# Minibinder mutations against a ChlI-like domain

A lysine stands out at the end of a row of helical leucines on the target, a bacterial magnesium chelatase ChlI-like catalytic domain-containing protein.

Target sequence: MILIGPPGAGKTMLARRLPSILPPLSLLEALETTKIHSVAGKLSVADALVTVRPFRSPHHTISDVALVGGGTNPQPGEISLAHNGVLFLDELPEFKRSVLEVMRQPLEERRISISRAKFTVDYPSSFMLVASMNP

Starting minibinder, 77 residues: SFSKREARRRLERLMNKVRRGERLSRGDKREILRIFESSPQLPQSARIAIRMHDRGEINNAEFVRALEIILEMLEAM

This is the structural model for those sequences.
């Protein structure tokens, strides 16, 4: 889905409301999302189960590693954190080509591989892609 | 509370009962909750899965899959 309009048209506010109008998470969707966010350290002790579809809005200056995931102890990136939710790319033309190219696998296969020297981990990455741009 | 290895062994026995089409007893359901008791949030997730399975809202395969995911969260702690 692409949102086209001038600056200040409310594109970001519209995108942030999309999780609330999507069908509720099923039990298995909620558990899969909770597992990913727990591994990333994004859950508080009070959160037993993610019940709201995630919303991720990385800035266009994001690195490939922050988007895809990785590091010494491989961590899920923004693509994986958007699983069962919304990934919002604000100002799509501002994103580097390399960033857009790594989006191919999750869009086509609904999973993403995170590689470390001798270790590869696959995360599910089924999300609604929402992009914004000016005319 | 159980070690991660003991938790997996105990839960695998119960998941195998469900895979075979056997009903879980009240004691079996209490054991599931005891397996996850070391975490403040995991027993609630297990209670939800048990309740939905009892109501027929999820089938045996979905129930086993849910328990496996909760066990994986326990093992990652």
């Amino acid at each position: 889905m692409i949102l086209i309009g001038p600056p200040g048209a409310g594109k970001t506010m519209l995108a942030r409301r999309l999780p609330s109008i999507l069908p509720p998470l099923s039990l298995l969707e909620a558990l899969e999302t909770t597992k990913i966010h727990s591994v990333a350290g994004k859950l508080s002790v009070a959160d037993a189960l993610v019940t709201v579809r995630p919303f991720r809005s990385p800035h266009h200056t994001i690195s490939d590693v922050a988007l895809v995931g990785g590091g010494t102890n491989p961590q899920p990136g923004e693509i994986s954190l958007a699983h069962n939710g919304v990934l919002f790319l604000d100002e799509l033309p501002e994103f580097k080509r390399s960033v857009l190219e790594v989006m191919r696998q999750p869009l086509e296969e609904r999973r993403i591989s995170i590689s470390r020297a001798k270790f590869t981990v696959d995360y599910p990455s089924s999300f609604m892609l929402v992009a914004s741009m000016n005319p | 509370s159980f070690s991660k290895r003991e938790a997996r062994r105990r839960l695998e026995r119960l998941m195998n009962k469900v895979r075979r089409g056997e009903r879980l007893s009240r004691g079996d359901k209490r054991e599931i909750l005891r397996i996850f008791e070391s975490s403040p949030q995991l027993p609630q997730s297990a209670r939800i899965a048990i309740r939905m399975h009892d109501r027929g809202e999820i089938n045996n395969a979905e129930f086993v899959r849910a328990l496996e995911i909760i066990l994986e969260m326990l093992e990652a702690m």

That lysine is target Lys35, and the leucines are target Leu27, Leu28 and Leu31. The binder's fourth helix lies along this surface, while its third also reaches the target loop spanning Leu43 to Leu49. Nothing here is measured: all structures and binding effects are a model's predictions.

Each candidate mutates the reference, the best binder so far, and is compared with it. Residues belong to the binder unless marked as the target's.

## Ile48Leu, Ala66Ser, Ile70Val, Glu72Leu

Ile48 and Ala66 graze the target's leucines, Ile70 rests on target Leu31, and Glu72 forms a salt bridge with target Lys35. The candidate ranks far lower than the starting design and has no reliable pose. Losing the charge pair is a plausible cause, though no mutation is isolated.

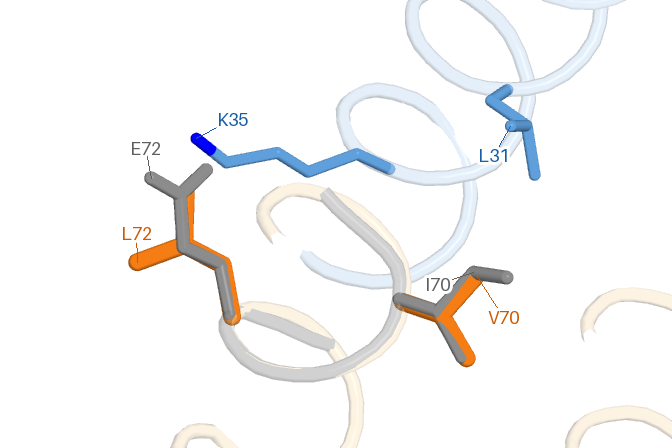
Glu72Leu and Ile70Val overlaid on the reference pose by target Leu31 and Lys35, with old side chains gray, new ones orange and target residues blue. Dashes in these pictures mark polar contacts in a single prediction; the discussion ignores those that don't recur across predictions.

## Gln41His, Ile69Phe, Glu72Val, Met73Thr

Gln41 meets target Asp47 and Ala48. On helix 4, Ile69 covers target Leu31, Glu72 pairs with target Lys35, and Met73 lies against target Thr34 and Lys35. Predicted affinity is far lower, and placement is uncertain. Valine and threonine may both shorten the helix's reach and destabilize it.

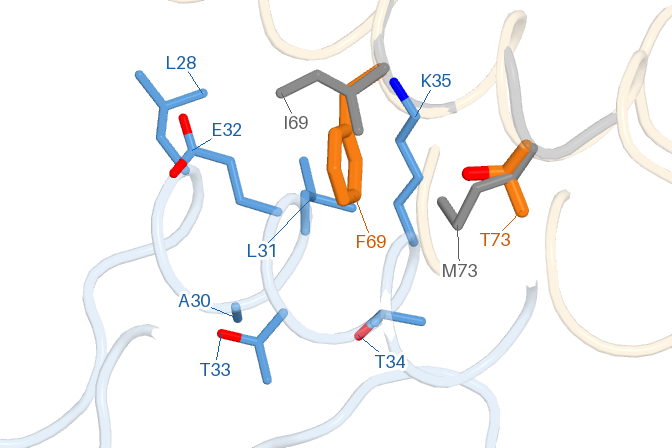
Ile69Phe and Met73Thr overlaid on the reference pose near target Leu31, Thr34 and Lys35.

## Ser45Leu, Glu72Trp

Ser45 hydrogen-bonds to the backbone of target Ala48, and Glu72 offsets the charge of target Lys35. This pair scores below the reference. The new contacts are unresolved, but neither replacement can reproduce the old polar interaction.

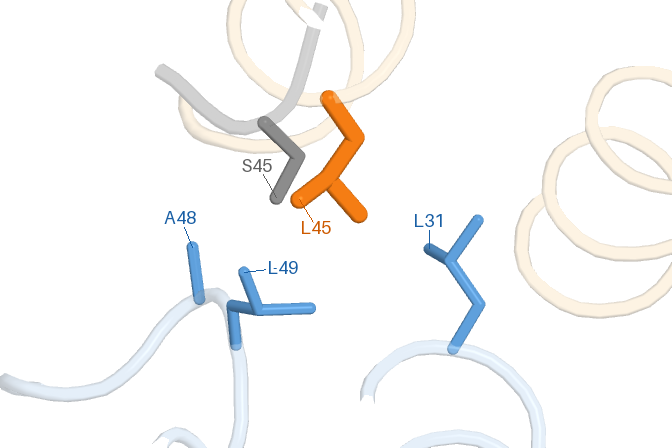
Ser45Leu beside target Leu31, Ala48 and Leu49.

## Gln41Ile, Ile69Pro

Gln41 leans on the target loop, and Ile69 on target Leu31. The candidate ranks far lower, without a dependable pose. Proline lacks the backbone hydrogen a helix needs, so it probably distorts helix 4.

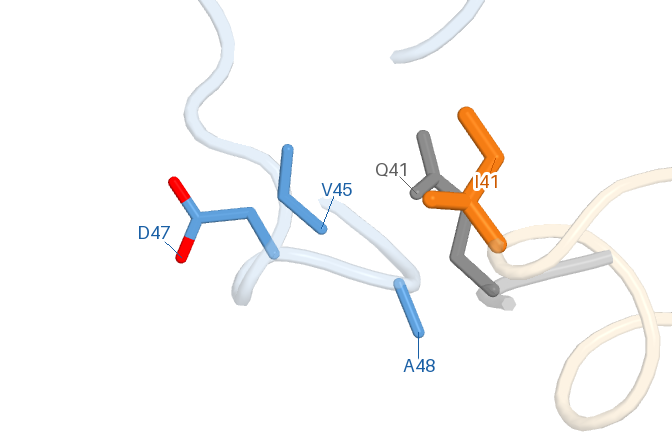
Gln41Ile overlaid on the reference pose by target Val45, Asp47 and Ala48.

## Gln44Asn, Ser45Glu

Both original residues, on helix 3, contact target Ala48. Predicted affinity is lower, and the binding geometry is unclear. Glutamate, like leucine earlier, may be too large for position 45.

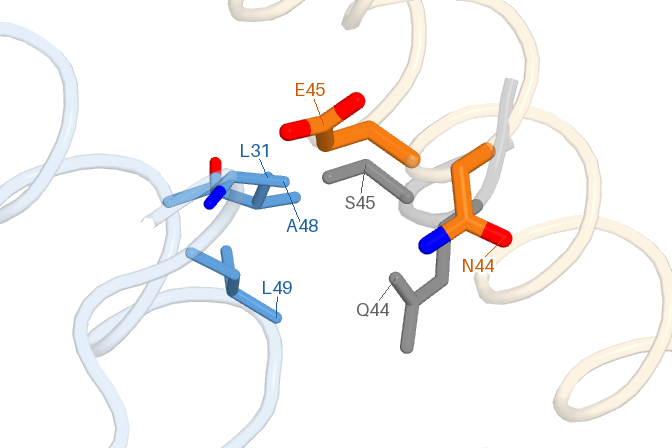
Ser45Glu and Gln44Asn near target Leu31, Ala48 and Leu49.

## Ile58Glu, Arg65Lys, Ile69Ser, Met73Gln

Ile58 brushes target Leu27 from a loop, while Arg65, Ile69 and Met73 follow the target helix from Leu28 to Lys35. The result scores far below the reference and cannot be placed with confidence. Polar replacements at 58, 69 and 73 likely remove useful hydrophobic surface.

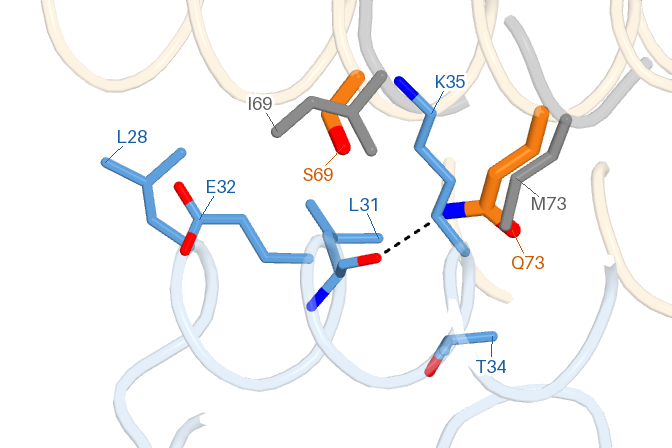
Met73Gln and Ile69Ser opposite target Leu31, Thr34 and Lys35.

## Gln41Arg, Ser45Ala, Ile58Val, Met77Gln

Gln41 and Ser45 engage the target loop, Ile58 skims target Leu27, and Met77 has no lasting contact. Predicted affinity is higher, and this candidate becomes the reference.

Arg41 hydrogen-bonds to target Ser38 and lies against target Leu43 and Asp47. Ala45 gives up serine's hydrogen bond, but Val58 settles onto target Leu27, and the unchanged Ile48 onto target Leu49. Arginine's reach and a closer fit around smaller side chains may both contribute.

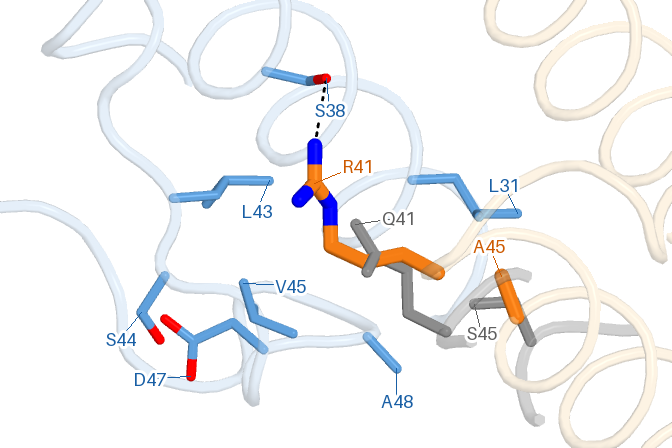
Gln41Arg and Ser45Ala with target Ser38, Leu43, Asp47 and Ala48.

## Gln44Val, Ala49Asp, Glu72Phe, Met73Ala

Gln44 touches target Ala48, Ala49 just reaches target Leu27, and Glu72 and Met73 share target Lys35. The candidate ranks far lower than the new reference, with no settled pose. Stripping the lysine's partners and putting a charge beside a leucine could both be costly.

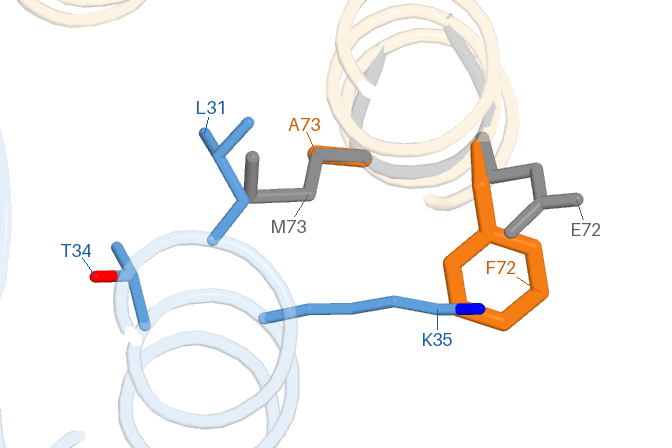
Glu72Phe and Met73Ala overlaid on the reference pose near target Thr34 and Lys35.

## Glu31Leu, Pro43Val

Neither Glu31, on helix 2, nor Pro43, on helix 3, keeps contact with the target. The pair scores above the reference, and both mutations carry forward.

The new side chains also stay off the interface. Elsewhere, Arg41 gains a hydrogen bond to the backbone of target Ala48, while Ile48 eases off target Leu49. The benefit is presumably indirect, perhaps through steadier binder helices.

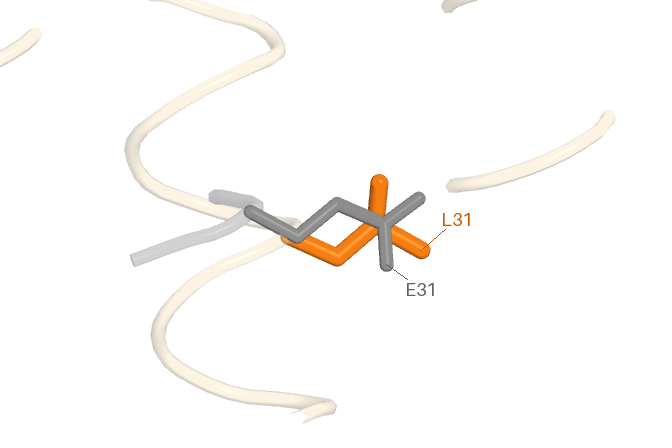
Glu31Leu, with no target residue near enough to draw.

## Ile48Phe, Arg65Phe

Ile48 lightly touches target Leu27 and Leu49, and Arg65 lies across target Leu28. Predicted affinity is far lower, and no trustworthy pose emerges. Rigid rings may fit poorly here, despite the hydrophobic neighbors.

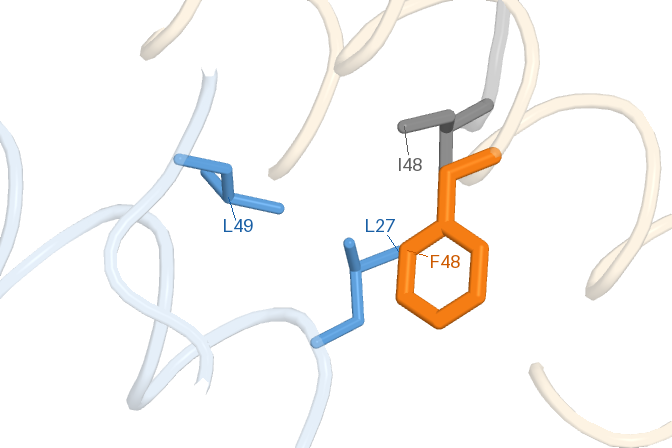
Ile48Phe near target Leu27 and Leu49.

## Ile48Met, Arg65Leu

The same positions, facing the same leucines, now receive nonaromatic side chains. This candidate ranks far lower. Yet Met48 contacts target Leu49 and Leu65 contacts target Leu28, so the contacts do not explain the drop.

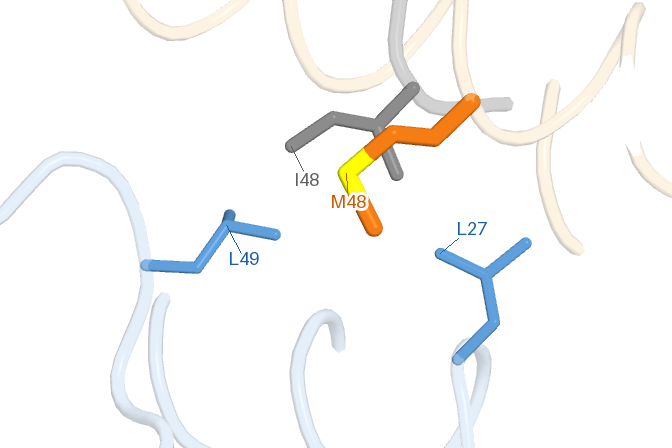
Ile48Met near target Leu27 and Leu49.

## Glu62Met, Arg65Glu, Ile69Val, Ile70Leu

Glu62 and Arg65 rest on target Leu28, and both isoleucines on target Leu31. The candidate scores far below the reference, its placement uncertain. Charge changes or reshaped packing along helix 4 could be responsible.

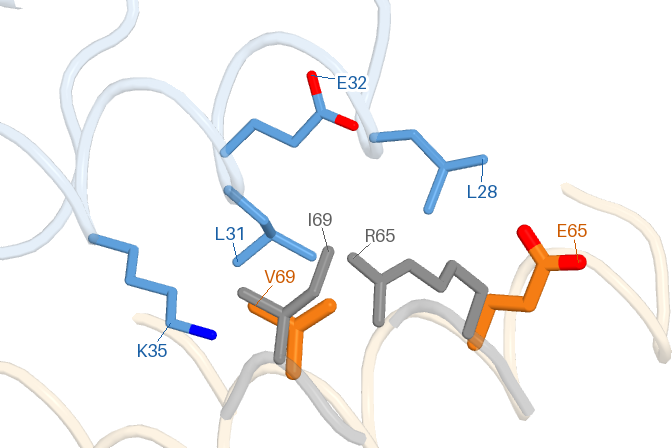
Ile69Val and Arg65Glu facing target Leu28, Leu31 and Glu32.

## Gln44Glu, Met52His

On helix 3, Gln44 meets target Ala48 and Met52 meets target Leu27. The pair ranks higher and becomes the reference.

Glu44 and His52 keep those partners, and Ile48 regains its hold on target Leu49. Both replacements are close to the old residues in size, so helix 3 may simply seat better. Neither can be credited alone.

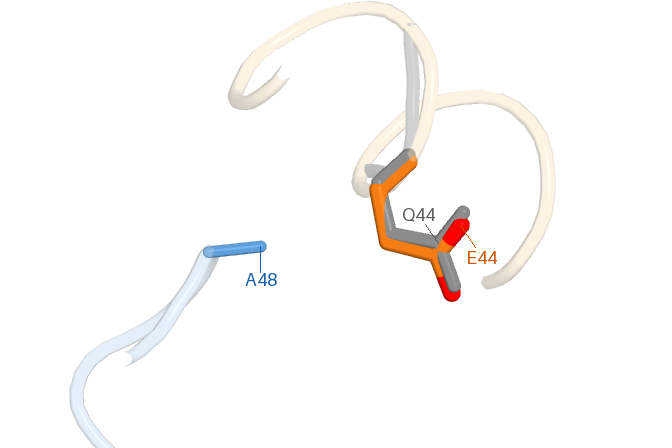
Gln44Glu beside target Ala48.

## His52Tyr, Glu62Lys, Ile69Leu, Glu72Asp

His52 contacts target Leu27, Glu62 target Leu28, Ile69 target Leu31 and Lys35, and Glu72 that same lysine. Predicted affinity is far lower.

Most contacts survive, including the salt bridge through Asp72. However, Leu69 misses target Lys35, and Arg41 loses its bond to the backbone of target Ala48. A charge pair alone is apparently insufficient.

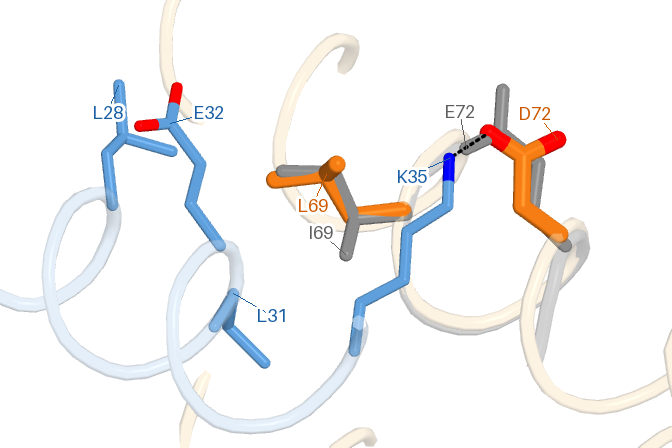
Ile69Leu and Glu72Asp by target Leu31 and Lys35.

## Arg41Ile, Glu44Arg, Ala66Ile, Met73Ser

Arg41 now hydrogen-bonds to the backbone of target Ser44, Asp47 and Ala48. Glu44 adjoins that loop, Ala66 grazes the target's leucines, and Met73 covers target Thr34 and Lys35. The candidate scores far below the reference, with unresolved contacts. Isoleucine cannot supply arginine's hydrogen bonds, and at 66 it may crowd the interface.

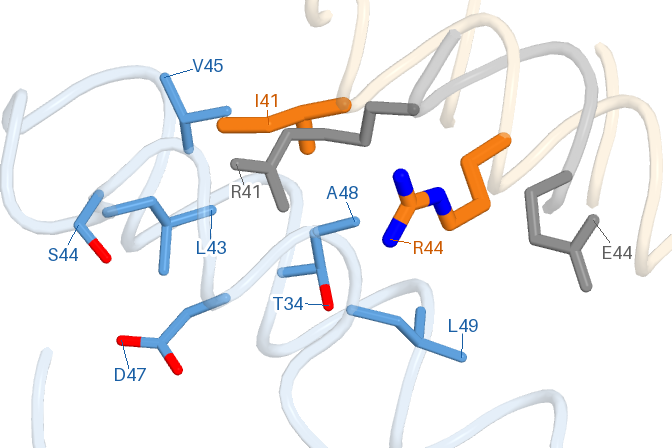
Arg41Ile and Glu44Arg with target Leu43, Ser44, Asp47 and Ala48.

## Arg41Leu, Ile69Arg

Arg41 grips the target loop, while Ile69 sits against target Leu31 and Lys35. The pair ranks far lower and lacks a credible pose. The chemistry seems mismatched at both sites: the loop loses a hydrogen-bond donor, and the lysine gains a positive neighbor.

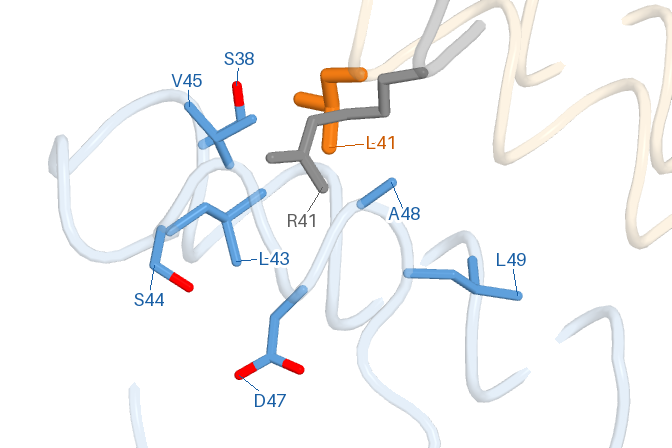
Arg41Leu near target Ser44, Asp47 and Ala48.

## Glu44Ser, Met73Tyr

Glu44 touches target Ala48, and Met73 spans target Thr34 and Lys35. Predicted affinity is far lower, with the pose in doubt. Serine may be too short, or tyrosine too bulky to replace flexible methionine.

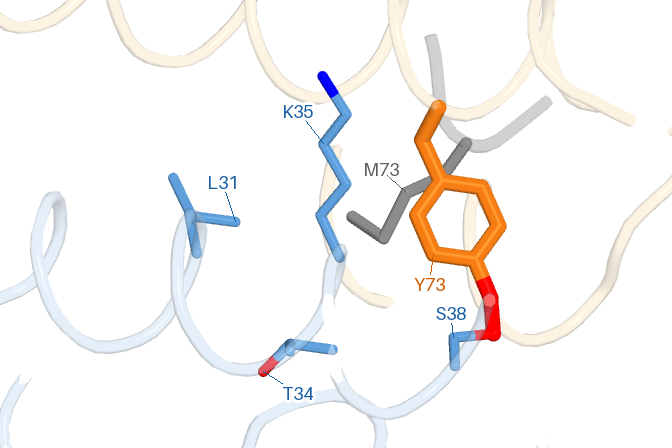
Met73Tyr by target Leu31, Thr34, Lys35 and Ser38.

## The resulting design

The best design is the Gln44Glu, Met52His candidate, which also inherits Glu31Leu, Gln41Arg, Pro43Val, Ser45Ala, Ile58Val and Met77Gln. It ranks far higher than the start, and its interface is predicted with confidence.

Final sequence: SFSKREARRRLERLMNKVRRGERLSRGDKRLILRIFESSPRLVEAARIAIRHHDRGEVNNAEFVRALEIILEMLEAQ

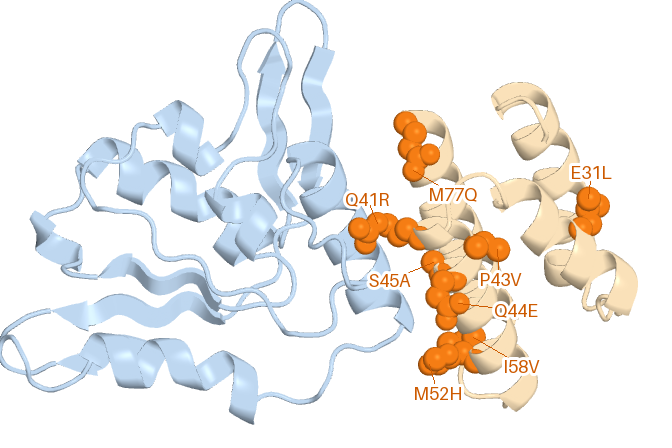
The final complex, with the target pale blue, the binder pale orange and side chains changed from the start as orange spheres.

## What this target wants

On helix 3, the predictions favor a long hydrogen-bond donor, Arg41, for the target loop's backbone. Medium-sized Glu44, Ile48 and His52 fit against target Ala48, Leu49 and Leu27 respectively, with a small residue at 45.

On helix 4, they favor the starting arrangement: long Glu62 and Arg65 side chains over target Leu28, branched hydrophobic Ile69 and Ile70 on target Leu31, and acidic Glu72 with flexible Met73 at target Lys35. Every candidate altering this helix ranks lower, although all carry several mutations, so individual preferences remain inferences.

The predictions argue against proline in helix 4, aromatic substitutions along its contact face, polar residues at 69, and removing either Arg41's hydrogen bonds or the acid that pairs with target Lys35.